Side chains at the interface of a minibinder and NADH-quinone oxidoreductase subunit C

The starting design was a 63-residue minibinder of three helices, set against bacterial NADH-quinone oxidoreductase subunit C. Its second helix lay across the target's strands, the following loop ran alongside one of them, and its first and third helices reached a target helix. Every structure and effect on binding described here was computed by a predictive model, and none was measured.

Target sequence: MTDPVEAQAIFDTLKGKFGDAVVELQSEGFSPAFIVVAPAAVNGIARFLKDDPALSFDSLMSLSGVDYKDRLAVAYHLHSMKLRHAIGMKAFLPSEAPSLPTVDDVWPAANFQEREAYDLFGIGFEGSKDLRRILLPEDWEGHPLRKDYKYPDFYHGIKV

Starting binder sequence: MSEAEIYLEQFKQLSKEDKKYYYEVLKNIRKYFEKESEKGKISESKLFLERFKLIEKQYKKEN

In silico complex, binder last:
């Protein structure tokens, strides 16, 4: 979709504006490439990616939790329907108490996808007004897509 | 309405040209999940697969 030259240009632009909060470009074997950013900067970088006329990332196509065993991440697949280009954004999080700012004020579609990541991975999204479970019952213990998750023996008296 | 069905209804409102591009984007995202799943880095998302299957079925029906 987006060629390596365009991904590098996007990375360079972000690096110039946000400095050390823009950590690295991961292009090996990925389409699109992923720009790794510091978790605390996610909302500001997201806002810039959406609002800058040369970038115009108007669509959040996917927001997913990722479990790398030693740490978690949130992977964002961003797209401009207007300019027909794409980029990945990724933020690494610790396995304990993982959280980062919401982007649901940047892309409303983030609300459902952030709730999915919370439900399945336990990743918190700071500033989200209604971060509650969407897939599992409200009283379900734990987050089943974590690699360290243990299913409960029973749910409402029924062996699971 | 399921999350996947919400995305399907939004997809149906797109222009023909935007539907084609949207579908190509989803195929690329699916390839990402397949690659990462093979490495054991990400559990396969059933919600994304459900969304993809509904949109793929709709797109192929229209084309």
């Amino acid at each position: 979709m987006t060629d390596p030259v365009e991904a590098q240009a996007i990375f360079d632009t972000l690096k110039g504006k946000f400095g050390d909060a823009v950590v690295e470009l991961q292009s090996e074997g990925f389409s699109p490439a992923f720009i790794v950013v510091a978790p605390a900067a996610v909302n500001g970088i997201a806002r810039f990616l959406k609002d800058d006329p040369a970038l115009s990332f108007d669509s959040l196509m996917s927001l997913s939790g990722v479990d790398y065993k030693d740490r978690l991440a949130v992977a964002y697949h961003l797209h401009s329907m207007k300019l027909r280009h794409a980029i990945g954004m990724k933020a690494f999080l610790p396995s304990e108490a993982p959280s980062l700012p919401t982007v649901d004020d940047v892309w409303p579609a983030a609300n459902f996808q952030e709730r999915e990541a919370y439900d399945l991975f336990g990743i918190g999204f700071e500033g989200s007004k209604d971060l509650r479970r969407i897939l599992l019952p409200e009283d379900w213990e734990g987050h089943p897509l974590r690699k360290d998750y243990k299913y409960p023996d029973f749910y409402h008296g029924i062996k699971v | 309405m399921s999350e996947a069905e919400i995305y399907l209804e939004q997809f149906k409102q797109l222009s023909k040209e935007d539907k084609k591009y949207y579908y190509e984007v989803l195929k690329n995202i699916r390839k990402y999940f397949e690659k990462e799943s093979e490495k054991g880095k990400i559990s396969e998302s059933k919600l994304f697969l459900e969304r993809f299957k509904l949109i793929e079925k709709q797109y192929k029906k229209e084309n």

Along the binder's second helix, Asp18 formed a salt bridge with target Arg84, while Tyr22, Val25, Leu26 and Ile29 gathered around target Met61. Binder Lys41 made a backbone-to-backbone hydrogen bond with target Asp67. All mutations were in the binder, and each variant was compared with the baseline, the best design up to that point.

The first variant was p.Glu17Asp + p.Leu47Phe. Glu17, in the second helix, grazed target Arg84, and Leu47, in the third, rested on target Glu116. The variant was predicted to keep the baseline's affinity. Asp17 remained marginal, while Phe47 added target Phe112, Ile134 and Leu135 and a backbone hydrogen bond to Glu116. The broader contact brought no evident net benefit, and neither mutation was kept.

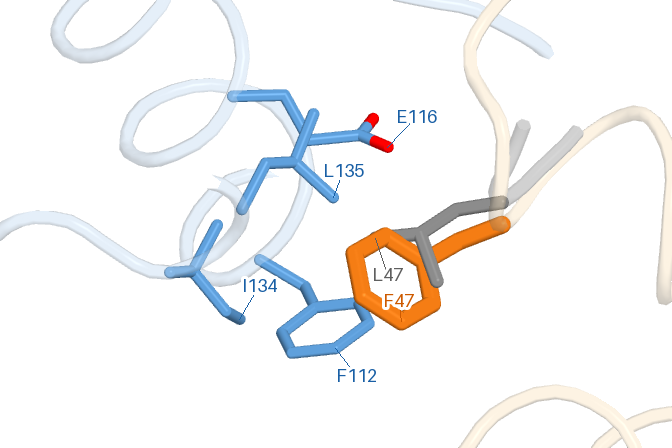
The p.Leu47Phe site, with the old binder laid onto the new pose, shows the old side chain in gray, the new in orange, and target Phe112, Glu116, Ile134 and Leu135 in blue. The close-ups each come from a single predicted structure, whose polar contacts are dashed; the discussion ignores those that don't recur across predictions.

The mutation p.Glu3Ile replaced a first-helix glutamate that brushed target Phe112. Modelling suggested that binding would probably be untouched. Ile3 settled against target Phe112 and Ile134, but binder Tyr21 lost its contact with target His79 and its hydrogen bond to the target Arg84 backbone. These changes may have cancelled, and the baseline stood.

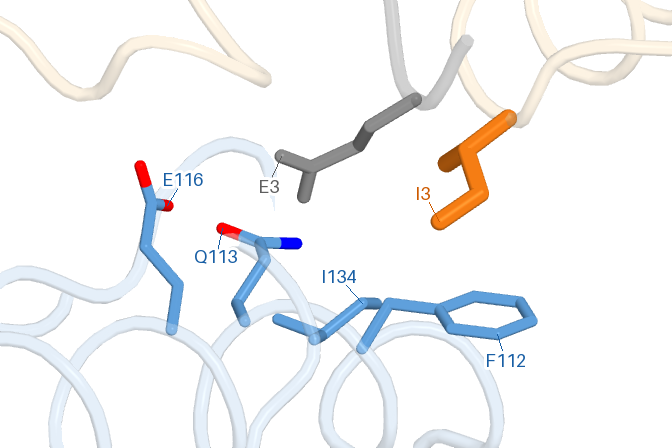
The p.Glu3Ile site is shown with target Phe112, Gln113, Glu116 and Ile134.

In the second helix, p.Ile29Thr altered a residue lying against target Met61, Ser62 and His77. In the prediction, this mutant looked like an improvement, and it became the baseline. Thr29 kept only Met61 and His77. Elsewhere, binder Tyr32 hydrogen-bonded to target Lys90, binder Lys41 met target Leu145, and the backbones of binder Ser43 and target Gly65 paired, although binder Tyr21 and Asn28 gave up some contact. The smaller side chain may have let the helix and loop settle more favorably.

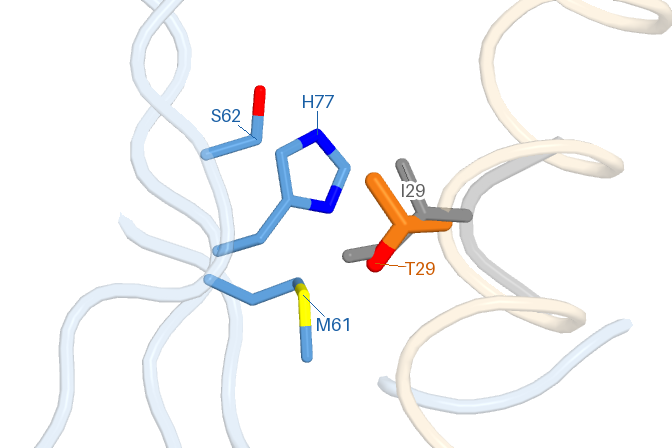
Target Met61, Ser62 and His77 are drawn around p.Ile29Thr.

Next, p.Glu17Ser shortened the glutamate at the edge of target Arg84. Carrying it, the binder was expected to attach with equal firmness. Ser17 hydrogen-bonded to that arginine, perhaps merely replacing a loose charge attraction, and was not retained.

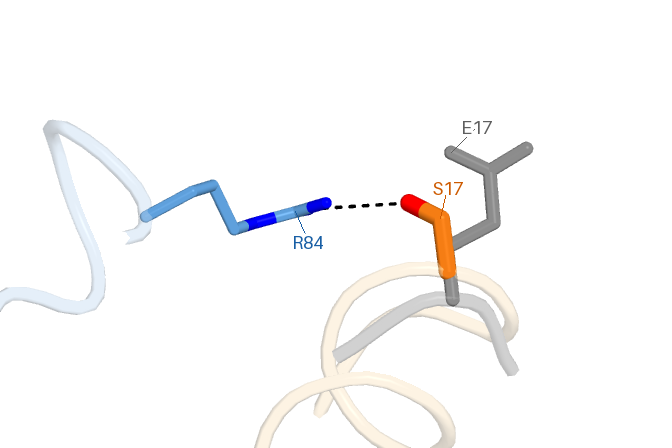
The p.Glu17Ser site appears beside target Arg84.

In the loop after the second helix, p.Ile42Met changed a residue resting on target Val66. Its computed affinity roughly equalled the baseline's. Methionine touched the same valine, so its extra reach apparently offered nothing, and isoleucine stayed.

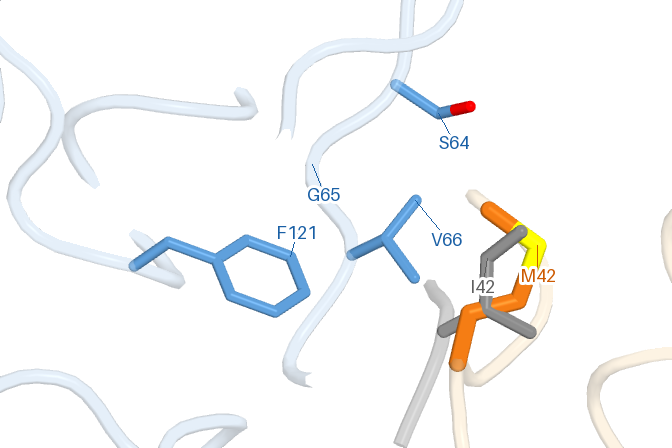
The p.Ile42Met site is shown with target Ser64, Gly65, Val66 and Phe121.

The mutation p.Glu17Arg reversed the charge of the residue skirting target Arg84. With it in place, predicted binding fell. Arg17 lay against the target arginine, bringing like charges together. Repulsion was the likely cost, since the acidic and neutral replacements had been tolerated. New contacts from binder Asn28 and Leu47 did not compensate, and the variant was dropped.

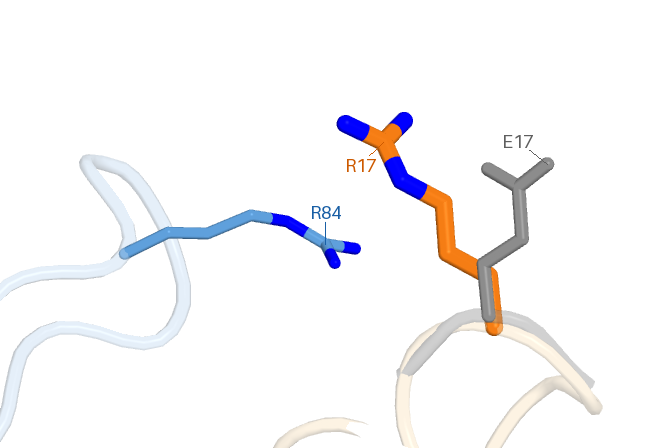
Target Arg84 is drawn next to p.Glu17Arg.

In the loop between the first two helices, p.Leu14Val trimmed a leucine that leaned on target Met81. The variant was predicted to lose a great deal of affinity and was discarded. The model could not place it reliably, so its contacts were unknown. Valine may have been too short to reach the methionine, or its branching near the backbone may have disturbed the loop.

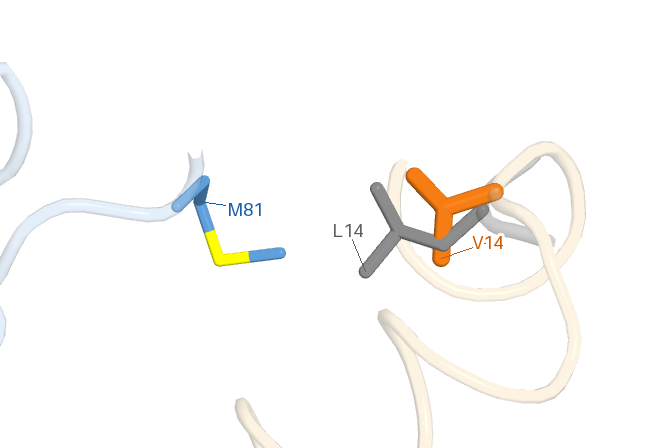
The p.Leu14Val variant is laid onto the earlier design's pose beside target Met81.

The mutation p.Ile42Val shortened the loop residue touching target Val66. Binding, as modelled, would probably be unaffected. Val42 held that contact, while binder Tyr32 and Glu36 met target Phe30 and binder Lys35 hydrogen-bonded to the target Gly29 backbone. The position seemed tolerant of different nonpolar shapes, and the baseline remained.

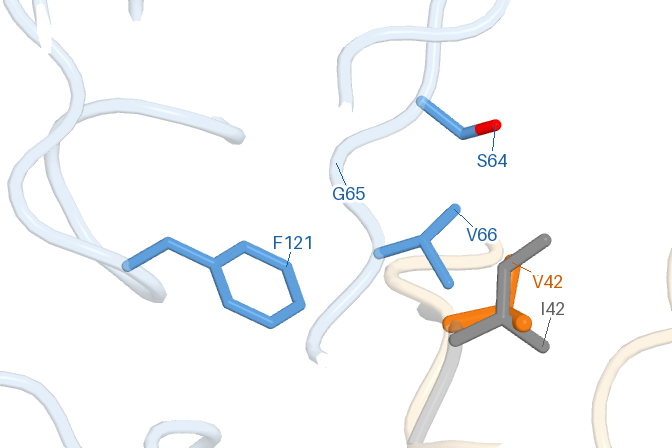
Target Ser64, Gly65, Val66 and Phe121 are drawn around p.Ile42Val.

The variant p.Tyr22Trp + p.Lys46Arg changed a second-helix tyrosine lying on target Met61 and His79, and a third-helix lysine just reaching target Glu116. This mutant looked like a gain in predicted binding, and both mutations were carried forward. Trp22 left Met61 and spread over target His79, Ser80, Met81, Arg84, His85 and Ala86. Arg46 lay against target Glu116 and Leu135, with a backbone hydrogen bond to the glutamate. Binder Tyr7 gained target Met61 and Met81, and binder Glu17 formed a salt bridge with target Arg84, while binder Asp18 and Tyr21 lost some contact. The broad indole ring plausibly covered this patch better, but neither mutation could be credited alone.

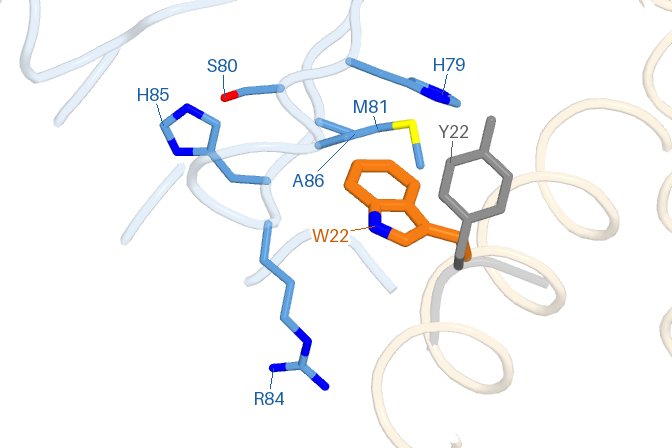
The p.Tyr22Trp site, with the old binder laid onto the new pose, appears with target His79, Ser80, Met81, Arg84, His85 and Ala86.

In p.Gln10Met + p.Arg46Lys, a first-helix glutamine grazing target Met81 was replaced along with the arginine on target Glu116 and Leu135. The binder was expected to attach less firmly, and the pair was rejected. Lys46 retained the arginine's contacts, while Met10 gained target Met81 and binder Leu14 lost it. Displacing the leucine could explain the decline, although a cost from the lysine could not be excluded.

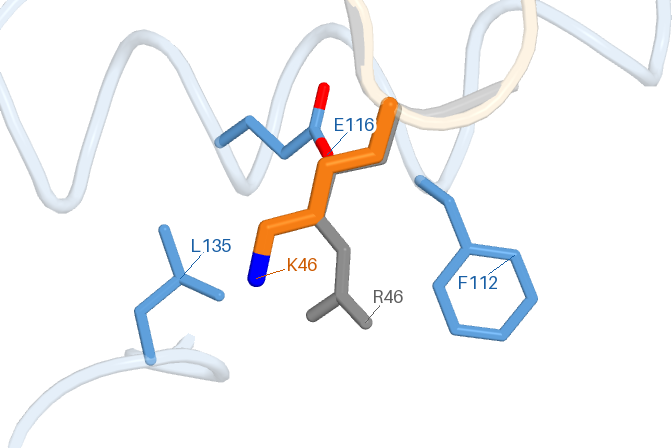
The p.Arg46Lys site is shown with target Phe112, Glu116 and Leu135.

The variant p.Tyr32Gln + p.Glu44Asp changed a second-helix ring seated on target Phe34, Ala75 and His77, and a loop glutamate brushing target Ser64. Its computed affinity trailed the baseline's by a wide margin, and it was dropped. Gln32 touched only target Phe30, and Asp44 scarcely reached target Glu116. Binder Lys39, Ser45 and Arg51 also lost contacts. Loss of aromatic packing was the likelier cause, though the mutations were not tested separately.

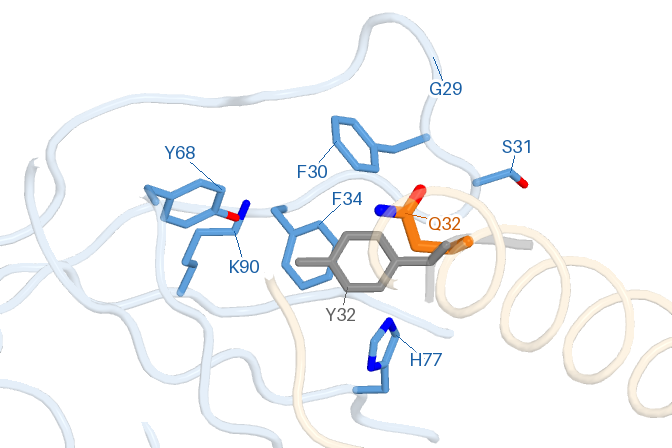
The p.Tyr32Gln site appears with target residues including Phe30, Phe34 and His77.

In p.Trp22Gln + p.Arg51Met, the tryptophan on the target's His79 patch was exchanged together with a third-helix arginine that touched target Met61 and hydrogen-bonded to the Leu60 and Met61 backbone. With both in place, predicted binding fell sharply, and neither was kept. Gln22 reached only target His79, forming a hydrogen bond, while Met51 kept the packing without the backbone bonds. Both losses probably contributed.

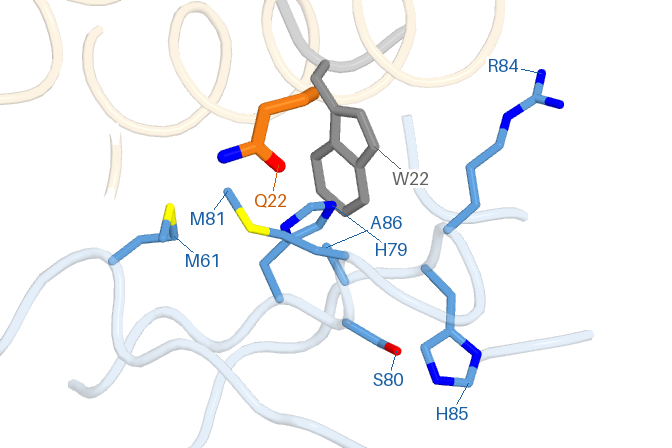
The p.Trp22Gln site is shown with target residues including Met61, His79, Met81 and Arg84.

The mutation p.Phe33Tyr added a hydroxyl to a second-helix ring in slight contact with target Ser62, Ser64 and His77. The variant was predicted to gain affinity and became the baseline. Tyr33 hydrogen-bonded to target Ser62, suggesting that a polar tip suited these polar surroundings. Binder Glu36 also reached target Tyr68, although binder Glu17 lost its salt bridge and binder Leu47 left target Gln113.

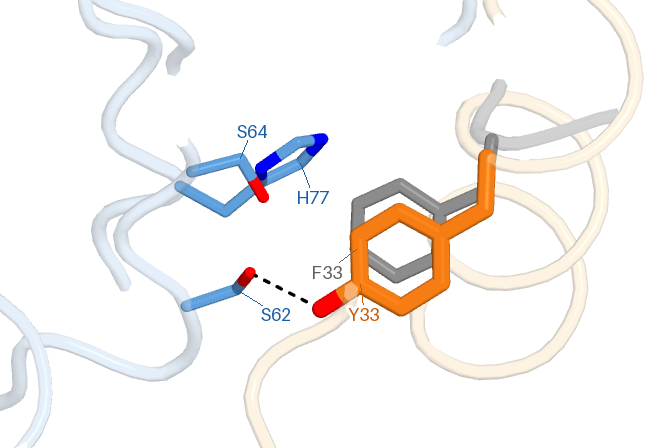
Target Ser62, Ser64 and His77 are drawn around p.Phe33Tyr.

The mutation p.Lys41Arg altered the loop residue that paired with the target Asp67 backbone and touched target Leu145. The model indicated that binding would probably be unchanged. Arg41 kept those contacts, adding target Lys147 and a hydrogen bond to the target Arg146 backbone. The backbone pairing, available to either residue, may have mattered more, and lysine stayed.

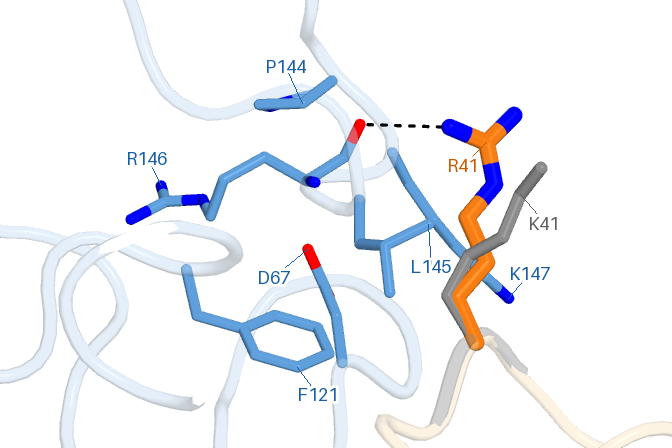
The p.Lys41Arg site appears with target residues including Asp67, Leu145, Arg146 and Lys147.

In the second helix, p.Lys35Leu replaced a lysine that skimmed target Gly29. For predicted binding, this mutant looked like a wash, and it was set aside. Leu35 was equally peripheral, probably leaving little surface to bury.

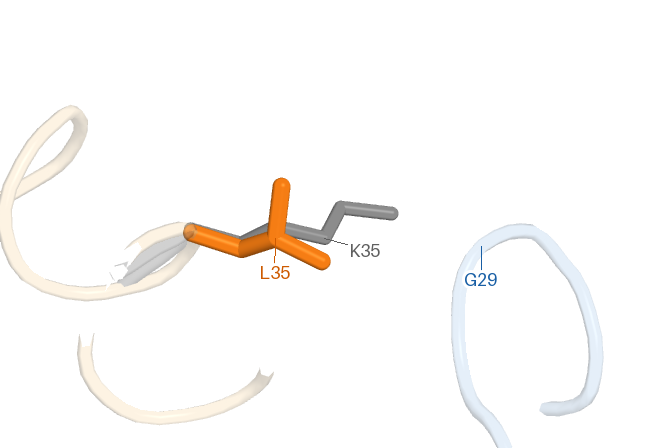
Target Gly29 is drawn beside p.Lys35Leu.

The mutation p.Arg51Leu changed the arginine that now hydrogen-bonded to the target Leu60 backbone and rested on target Met61. Carrying it, the binder was expected to attach less firmly, so arginine stayed. Leu51 still touched the methionine, and binder Glu3 gained target Ala109. Like methionine before it, however, the leucine side chain could not donate a hydrogen bond, which likely explained the loss.

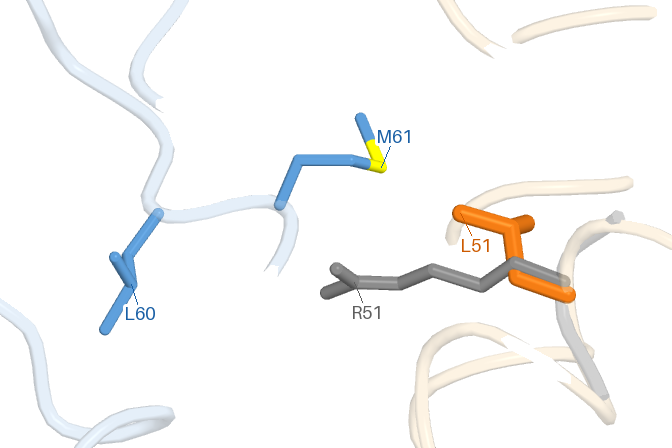
The p.Arg51Leu site is shown with target Leu60 and Met61.

The best design overall carried p.Tyr22Trp + p.Ile29Thr + p.Phe33Tyr + p.Lys46Arg. It was predicted to bind far better than the starting design, with a confidently modelled interface.

Final binder sequence: MSEAEIYLEQFKQLSKEDKKYWYEVLKNTRKYYEKESEKGKISESRLFLERFKLIEKQYKKEN

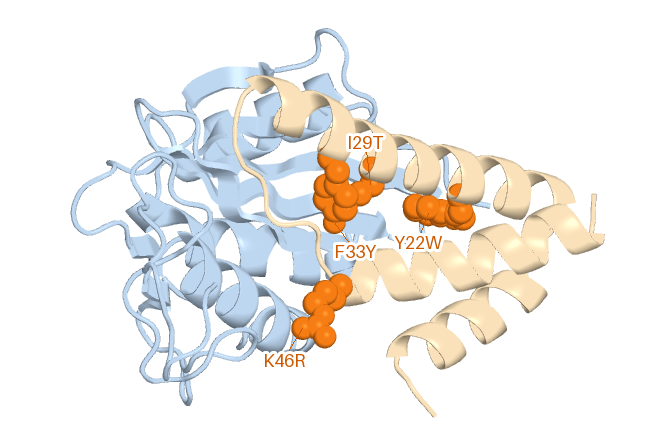
The whole final complex shows the target in pale blue, the binder in pale orange, and side chains differing from the start as orange spheres.

The predictions favored a binder whose second helix carried much of the interface: tryptophan at 22 over the target's His79 patch, a small threonine at 29, an aromatic ring at 32 against target Phe34 and His77, and tyrosine at 33 bonding to target Ser62. Around these, they favored binder Leu14 on target Met81, binder Arg46 by target Glu116 and Leu135, binder Arg51 bonding to the target backbone, and a loop paired with target Gly65 and Asp67. The evidence for binder positions 22, 32 and 46 came only from double mutations, and added contacts at 3, 41 and 47 brought no clear gain. The predictions argued against positive charge at 17, valine at 14, nonpolar replacements at 51 and, less certainly, methionine at 10 or glutamine in place of the rings at 22 and 32.